# Substitutions in a minibinder against a Bacillota DNA-binding protein

The target is a DNA-binding protein from Bacillota, possibly a single domain of it: MQNKLFLKTADICELLEVKQTLAYEIIGNLNKELEEQGYLTLRGKVPTKYFVKRFYGVEDTCEIPQEEGKEWFHA

The starting design is an 84-residue minibinder: SSKKEEILEEMEELSKDFAENMEKMIERLKKYLEELPKASGEEREEIINKIVNLLENFTMIAAYFAQSFEELLEELEEEEEANQ

The predicted pose of the binder on its target:
Amino acid sequence: MQNKLFLKTADICELLEVKQTLAYEIIGNLNKELEEQGYLTLRGKVPTKYFVKRFYGVEDTCEIPQEEGKEWFHA
Amino acid sequence: SSKKEEILEEMEELSKDFAENMEKMIERLKKYLEELPKASGEEREEIINKIVNLLENFTMIAAYFAQSFEELLEELEEEEEANQ
Repeated sequence: MQNKLFLKTADICELLEVKQTLAYEIIGNLNKELEEQGYLTLRGKVPTKYFVKRFYGVEDTCEIPQEEGKEWFHA
Repeated sequence: SSKKEEILEEMEELSKDFAENMEKMIERLKKYLEELPKASGEEREEIINKIVNLLENFTMIAAYFAQSFEELLEELEEEEEANQ
């Protein structure tokens, strides 16, 4: 999934199990958000990292309930 | 022939799109650099972050361009072999 820098409509269809029209609309909305933040975008493509962040929305704050035993550098 | 010509046209269009993004990146970078010496404190840090994010963003677009161009070159080679 994240071995691609950008996801295209077909990738979104497969990942979210949606039809092409909805997948294209999702990409367009995400790119509109990126452009409002000052980012350059590609027509019909969305950065994989941004898609993951928006659809798995807890990753930027997913460590709020941080467990002490989960610091991987302790092992 | 006609298929080969279509592949070459797609490569030209891809290059045009990349050039347009490069121009946008340069324009936005110049604007940030013009404002940077006028800013201090948190405002200055925000501009620096925007510059870094813009450059990282363009790096990904450049990687996309290189990968897509390579794929088109492979299609072009395949088309030439099919016409042998």

The site centres on a target loop containing G38, Y39, L40 and L42, together with nearby L5, F6 and K45. The binder covers it with two helices. All structures here are computed, and every effect on binding is a model's assessment of the interface rather than a measurement.

## N57S

Binder N57, on helix 2, lies against target Y39 and L40 and hydrogen-bonds to the L40 backbone. With serine, predicted affinity rises sharply, and this mutant becomes the current lead.

S57 keeps those contacts, while binder R28 trades backbone hydrogen bonds for a salt bridge with target E35. The smaller side chain probably lets the helix settle better against the loop.

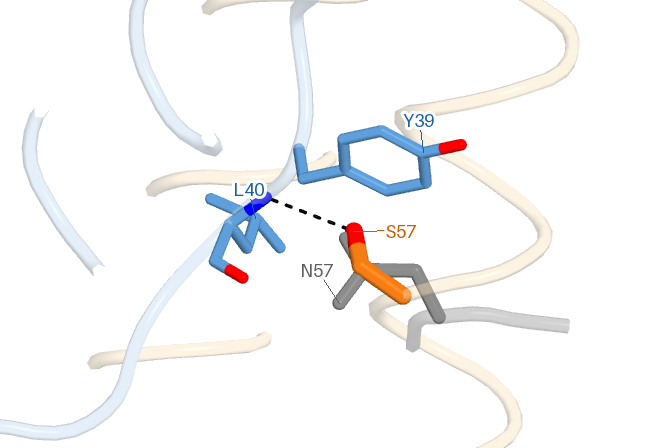
N57S beside target Y39 and L40, with the old side chain gray, the new one orange and target residues blue. The close-ups each come from a single predicted structure, whose polar contacts are dashed; some don't hold up in repeat predictions, and the text doesn't count them.

## D17E+N21A

On the lead's helix 1, D17 has no stable target contact, and N21 grazes target L40, T41 and L42. The mutant outperforms the lead in silico, so both substitutions carry forward.

E17 forms a salt bridge with target K45, and A21 remains marginal. Glutamate's longer reach may help, though neither substitution is tested alone.

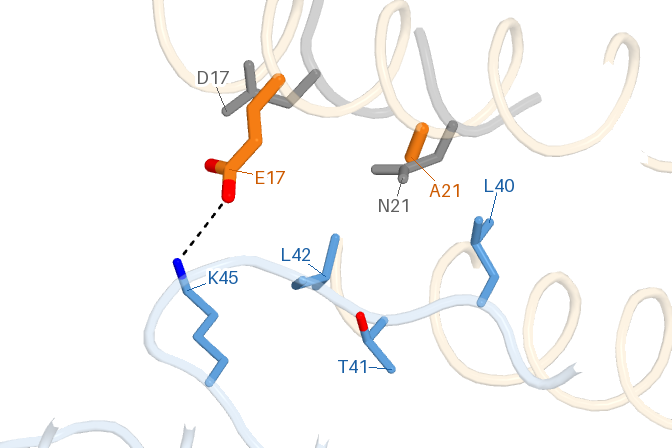
D17E+N21A with target L40, T41, L42 and K45.

## S57T+Y64E

Binder S57 holds the target L40 backbone, and Y64, further along helix 2, covers target L5, F6, L42 and K45. Predicted binding is far weaker.

T57 retains serine's contacts, but E64 keeps only target F6. Either crowding by threonine's extra methyl group or the lost aromatic surface could be responsible.

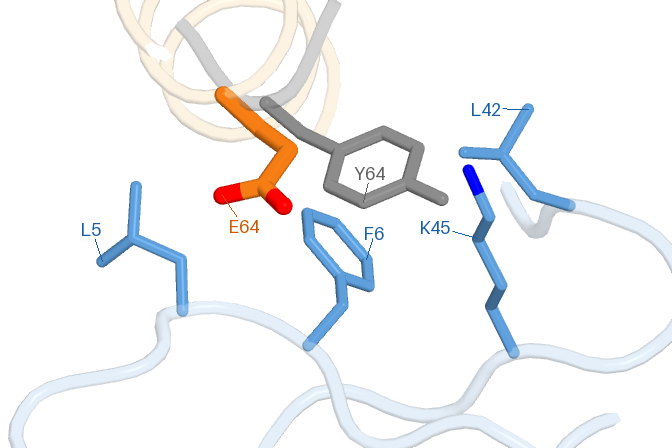
Y64E with target L5, F6, L42 and K45.

## K50R

Binder K50, on helix 2, rests against target G38. Arginine leaves predicted affinity essentially unchanged, and the lead keeps lysine.

R50 adds contact with target Q37 and a hydrogen bond to the E36 backbone. That bond may do little more than replace one to water.

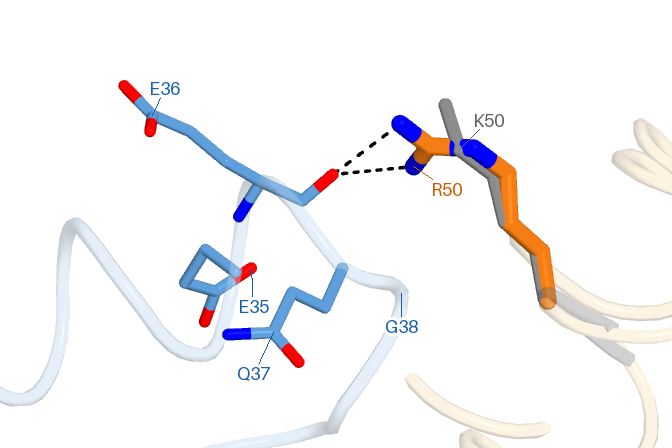
K50R near target E35, E36, Q37 and G38.

## N53D+A63M

On helix 2, binder N53 hydrogen-bonds to target Y39 and the Q37 backbone, while A63 skims target L5. The mutant comes out about level in the prediction and is not kept.

D53 still touches target Y39 but loses both bonds, and M63 packs against target L5. A loss and a gain may cancel.

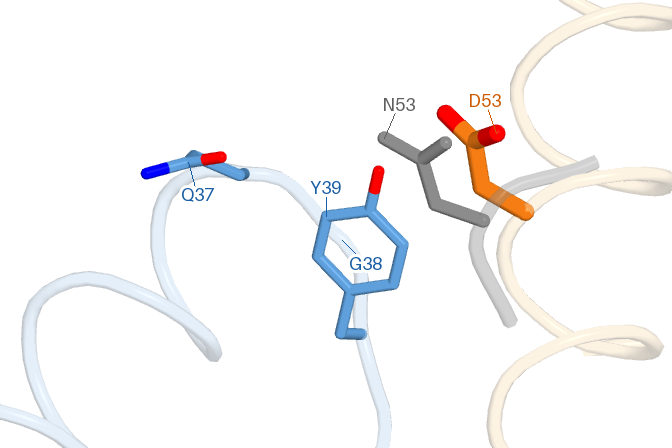
N53D beside target Q37, G38 and Y39.

## A21V+Y64E

Binder A21 sits at the fringe of target L40 and L42, and Y64 spans target L5, F6, L42 and K45. Predicted binding hardly moves, so the lead stands.

V21 remains peripheral, while E64 touches target F6 and this time forms a salt bridge with K45. The ring appears replaceable here, which casts suspicion on threonine in S57T+Y64E, although the salt bridge or valine may be compensating.

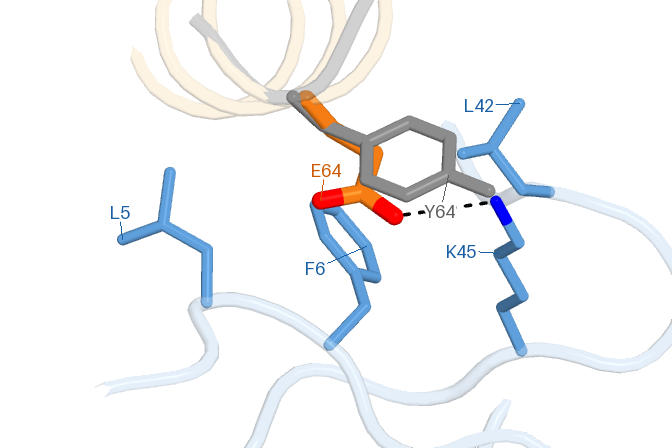
Y64E among target L5, F6, L42 and K45.

## K24W

Binder K24, on helix 1, lies along target L40. The tryptophan mutant underperforms in silico.

W24 only brushes target L40 and T41. A rigid ring probably follows this surface less well than lysine's flexible chain.

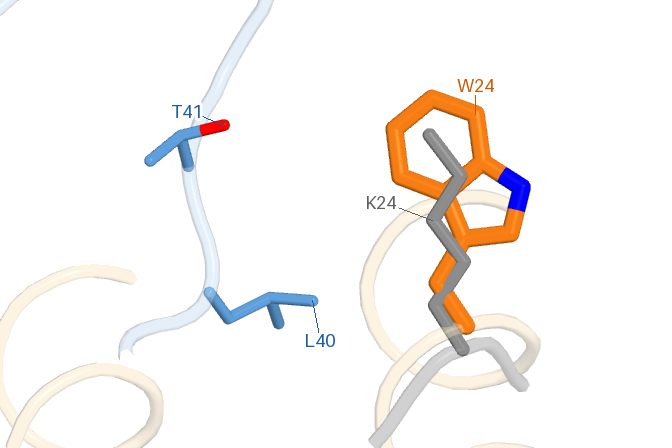
K24W next to target L40 and T41.

## N53G+Q67S

Binder N53 bonds to target Q37 and Y39, whereas Q67, also on helix 2, scarcely reaches target N3 and L5. Predicted affinity falls.

G53 loses the hydrogen bonds and most of its packing, and S67 has no stable contact. Glycine, which also tends to weaken helices, is the likelier cause, but it is not isolated.

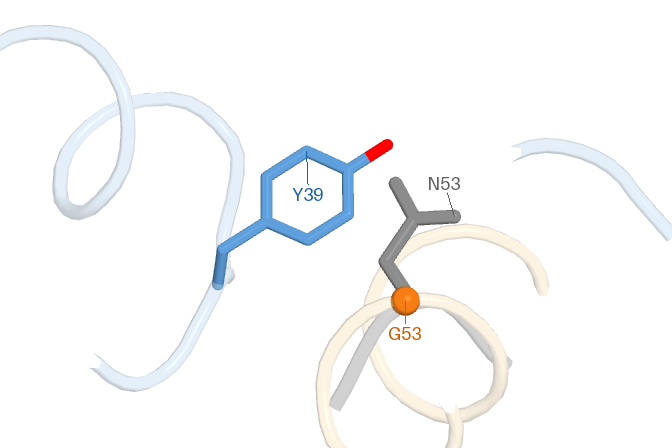
N53G at target Y39, with the old binder superimposed on the new pose.

## S57Y+Y64K

Binder S57 sits against target Y39 and L40, and Y64 against the patch around target F6 and K45. This mutant comes out far behind in the prediction.

The model cannot place the binder reliably, so no contacts can be read. Tyrosine may be too large for position 57, and K64 may repel target K45.

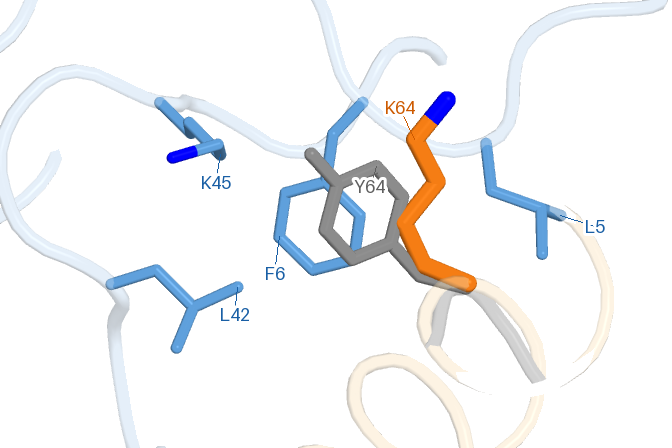
Y64K with target L5, F6, L42 and K45, the mutant superimposed on the earlier design's pose.

## S57N

This substitution restores asparagine where binder S57 meets target Y39 and L40. It is predicted to destabilize the complex greatly.

N57 keeps the backbone hydrogen bond and even reaches target F73, but binder R28 loses its salt bridge, and binder K24 and K50 lose their packing. Extra bulk here seems to disturb the fit of both helices.

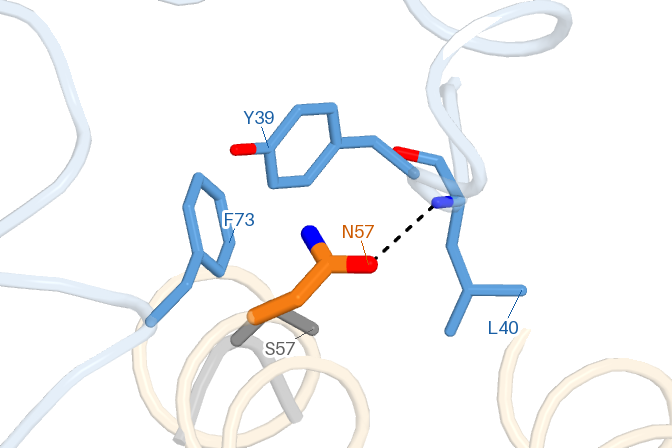
S57N with target Y39, L40 and F73, the old binder overlaid on the new pose.

## M25F+N53E

Binder M25, on helix 1, lightly touches target L40, and N53 bonds to target Q37 and Y39. Predicted binding is weaker than for the current lead.

F25 gains no packing. E53 keeps a hydrogen bond to target Y39 but loses the one to the Q37 backbone, plausibly because glutamate lacks an amide donor. Either substitution could carry the cost.

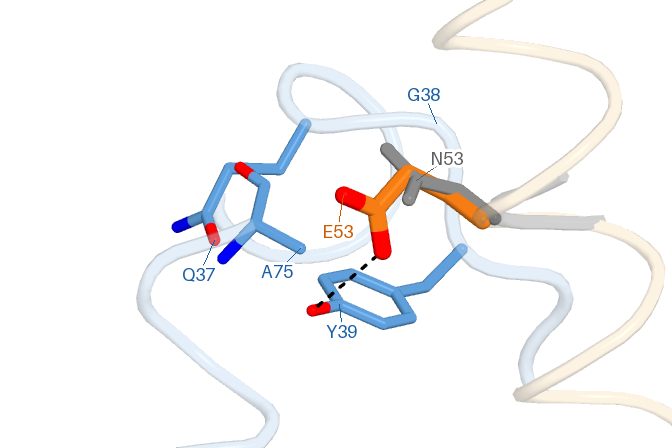
N53E with target Q37, G38 and Y39, the old binder overlaid on the new pose.

## S57Y+Q67Y

Tyrosines replace binder S57, which bonds to the target L40 backbone, and Q67, which grazes target N3 and L5. Predicted affinity falls steeply.

Again, no reliable binding pose emerges. This mutant shares its tyrosine at 57 with S57Y+Y64K, suggesting that the loop leaves no room for a ring.

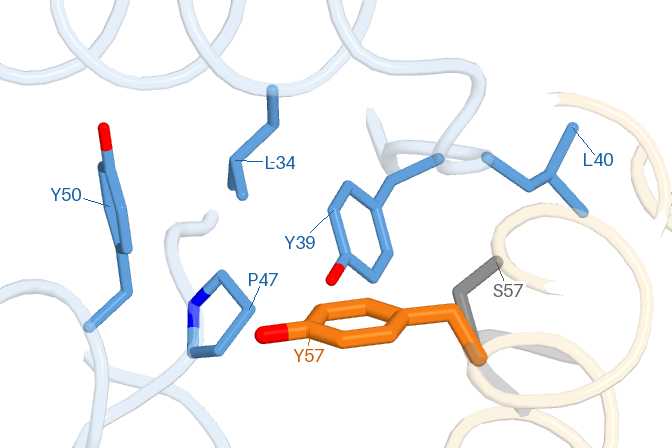
S57Y among target L34, Y39, L40, P47 and Y50.

## A21N+N53E

Binder A21 just reaches target L40 and L42, while N53 bridges target Q37 and Y39. In silico, the pair underperforms the lead.

N21 gains a hydrogen bond to the target T41 backbone, but E53 only rests against target Y39. Losing asparagine's bonds at 53 may outweigh that gain, though the two effects are not separated.

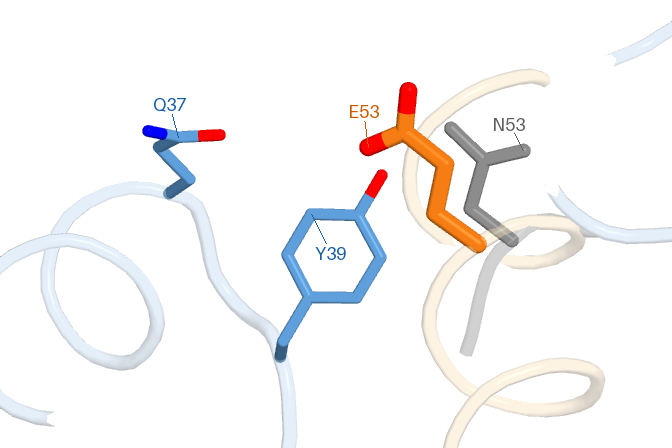
N53E with target Q37 and Y39, the old binder superimposed on the new pose.

## K24F+I61L

Binder K24 lies along target L40, and I61, on helix 2, fits among target F6, L40 and L42. Predicted binding is much weaker.

F24 only skims target L40, L61 keeps only target L42, and binder R28 loses its salt bridge. The ring at 24 echoes K24W, and leucine's different branching may add to the cost by filling the hydrophobic patch less well, though I61L is not tested alone.

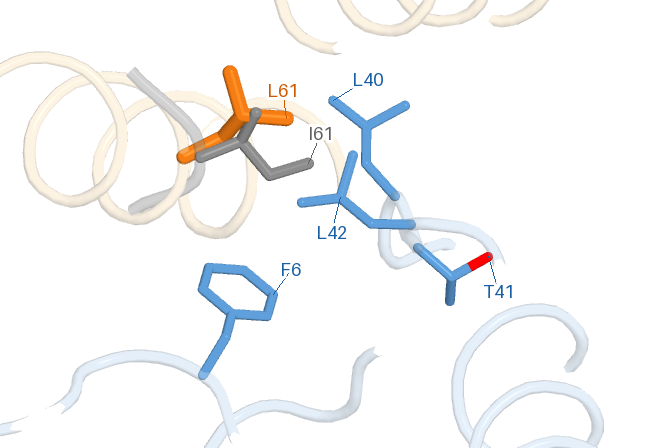
I61L with target F6, L40, T41 and L42.

## A21L+M60F

Binder A21 makes glancing contact with target L40 and L42, and M60, on helix 2, lies against target F6 and P47. The mutant comes out behind in the prediction.

L21 packs against target L40, and F60 touches target L5, F6, F73 and H74 but leaves P47. Binder N53 loses its hydrogen bond to target Y39, so the added bulk may shift the helix.

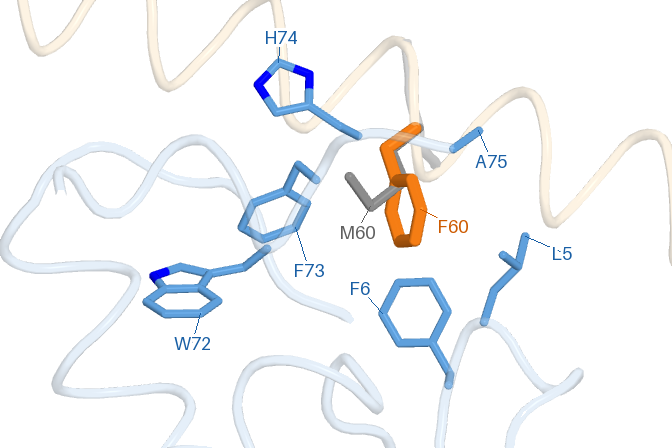
M60F with target L5, F6, F73 and H74, the old binder overlaid on the new pose.

## S15T+L54T

Binder S15, on helix 1, makes no lasting contact with the target. Binder L54, on helix 2, rests against target L40 and shares a backbone-to-backbone hydrogen bond with target G38. The pair is predicted to stabilize the complex, and this mutant becomes the current lead.

T54 keeps both contacts and adds a side-chain hydrogen bond to the G38 backbone, while T15 still has no stable contact. Binder K24 also gains a salt bridge with target E35. The new hydroxyl at 54 is a plausible reason, but neither substitution is isolated.

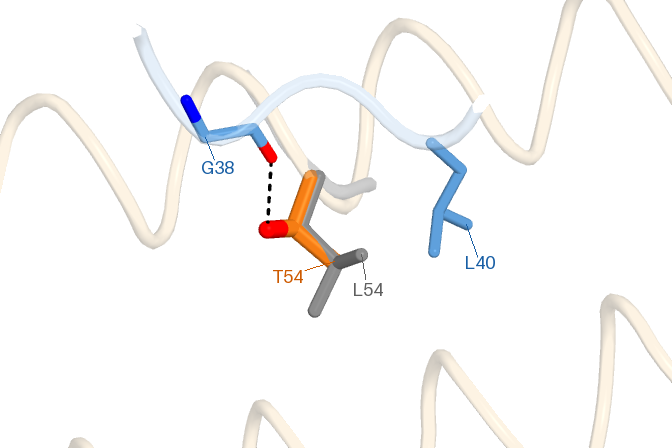
L54T beside target G38 and L40.

## Final design: S15T+D17E+N21A+L54T+N57S

The last lead is the best design overall: SSKKEEILEEMEELTKEFAEAMEKMIERLKKYLEELPKASGEEREEIINKIVNTLESFTMIAAYFAQSFEELLEELEEEEEANQ

It comes out far ahead of the starting design in the prediction, and its interface is modelled with confidence.

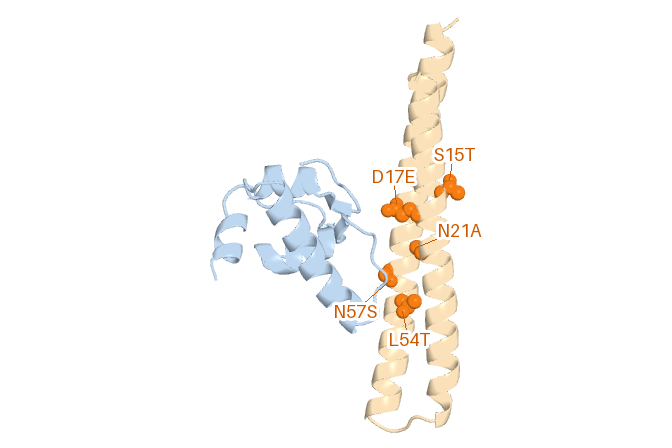
The whole final complex, with the target pale blue, the binder pale orange and side chains that differ from the start as orange spheres.

## What the target wants from a binder

The predictions favor a close fit between binder helix 2 and the target stretch from Q37 to L40, with small polar side chains bonding to its backbone. Serine at 57 is the clearest preference, supported by asparagine at 53 and probably threonine at 54. Further along that helix, M60, I61 and Y64 cover the hydrophobic surface around target F6 and L42, while binder M25 and F58 flank target L40. On helix 1, the predictions favor long, flexible charged residues: E17 facing target K45, and K24 and R28 facing target E35.

The main thing to avoid is extra bulk at binder position 57, since every mutant with threonine, asparagine or tyrosine there falls far behind in silico. Aromatic rings at 24 are also disfavored. Glycine or glutamate at 53, phenylalanine at 60 and leucine at 61 are suspect, though each appears only alongside another substitution. Added contacts alone do not reliably raise predicted affinity, and keeping the helices seated against the loop seems to matter more.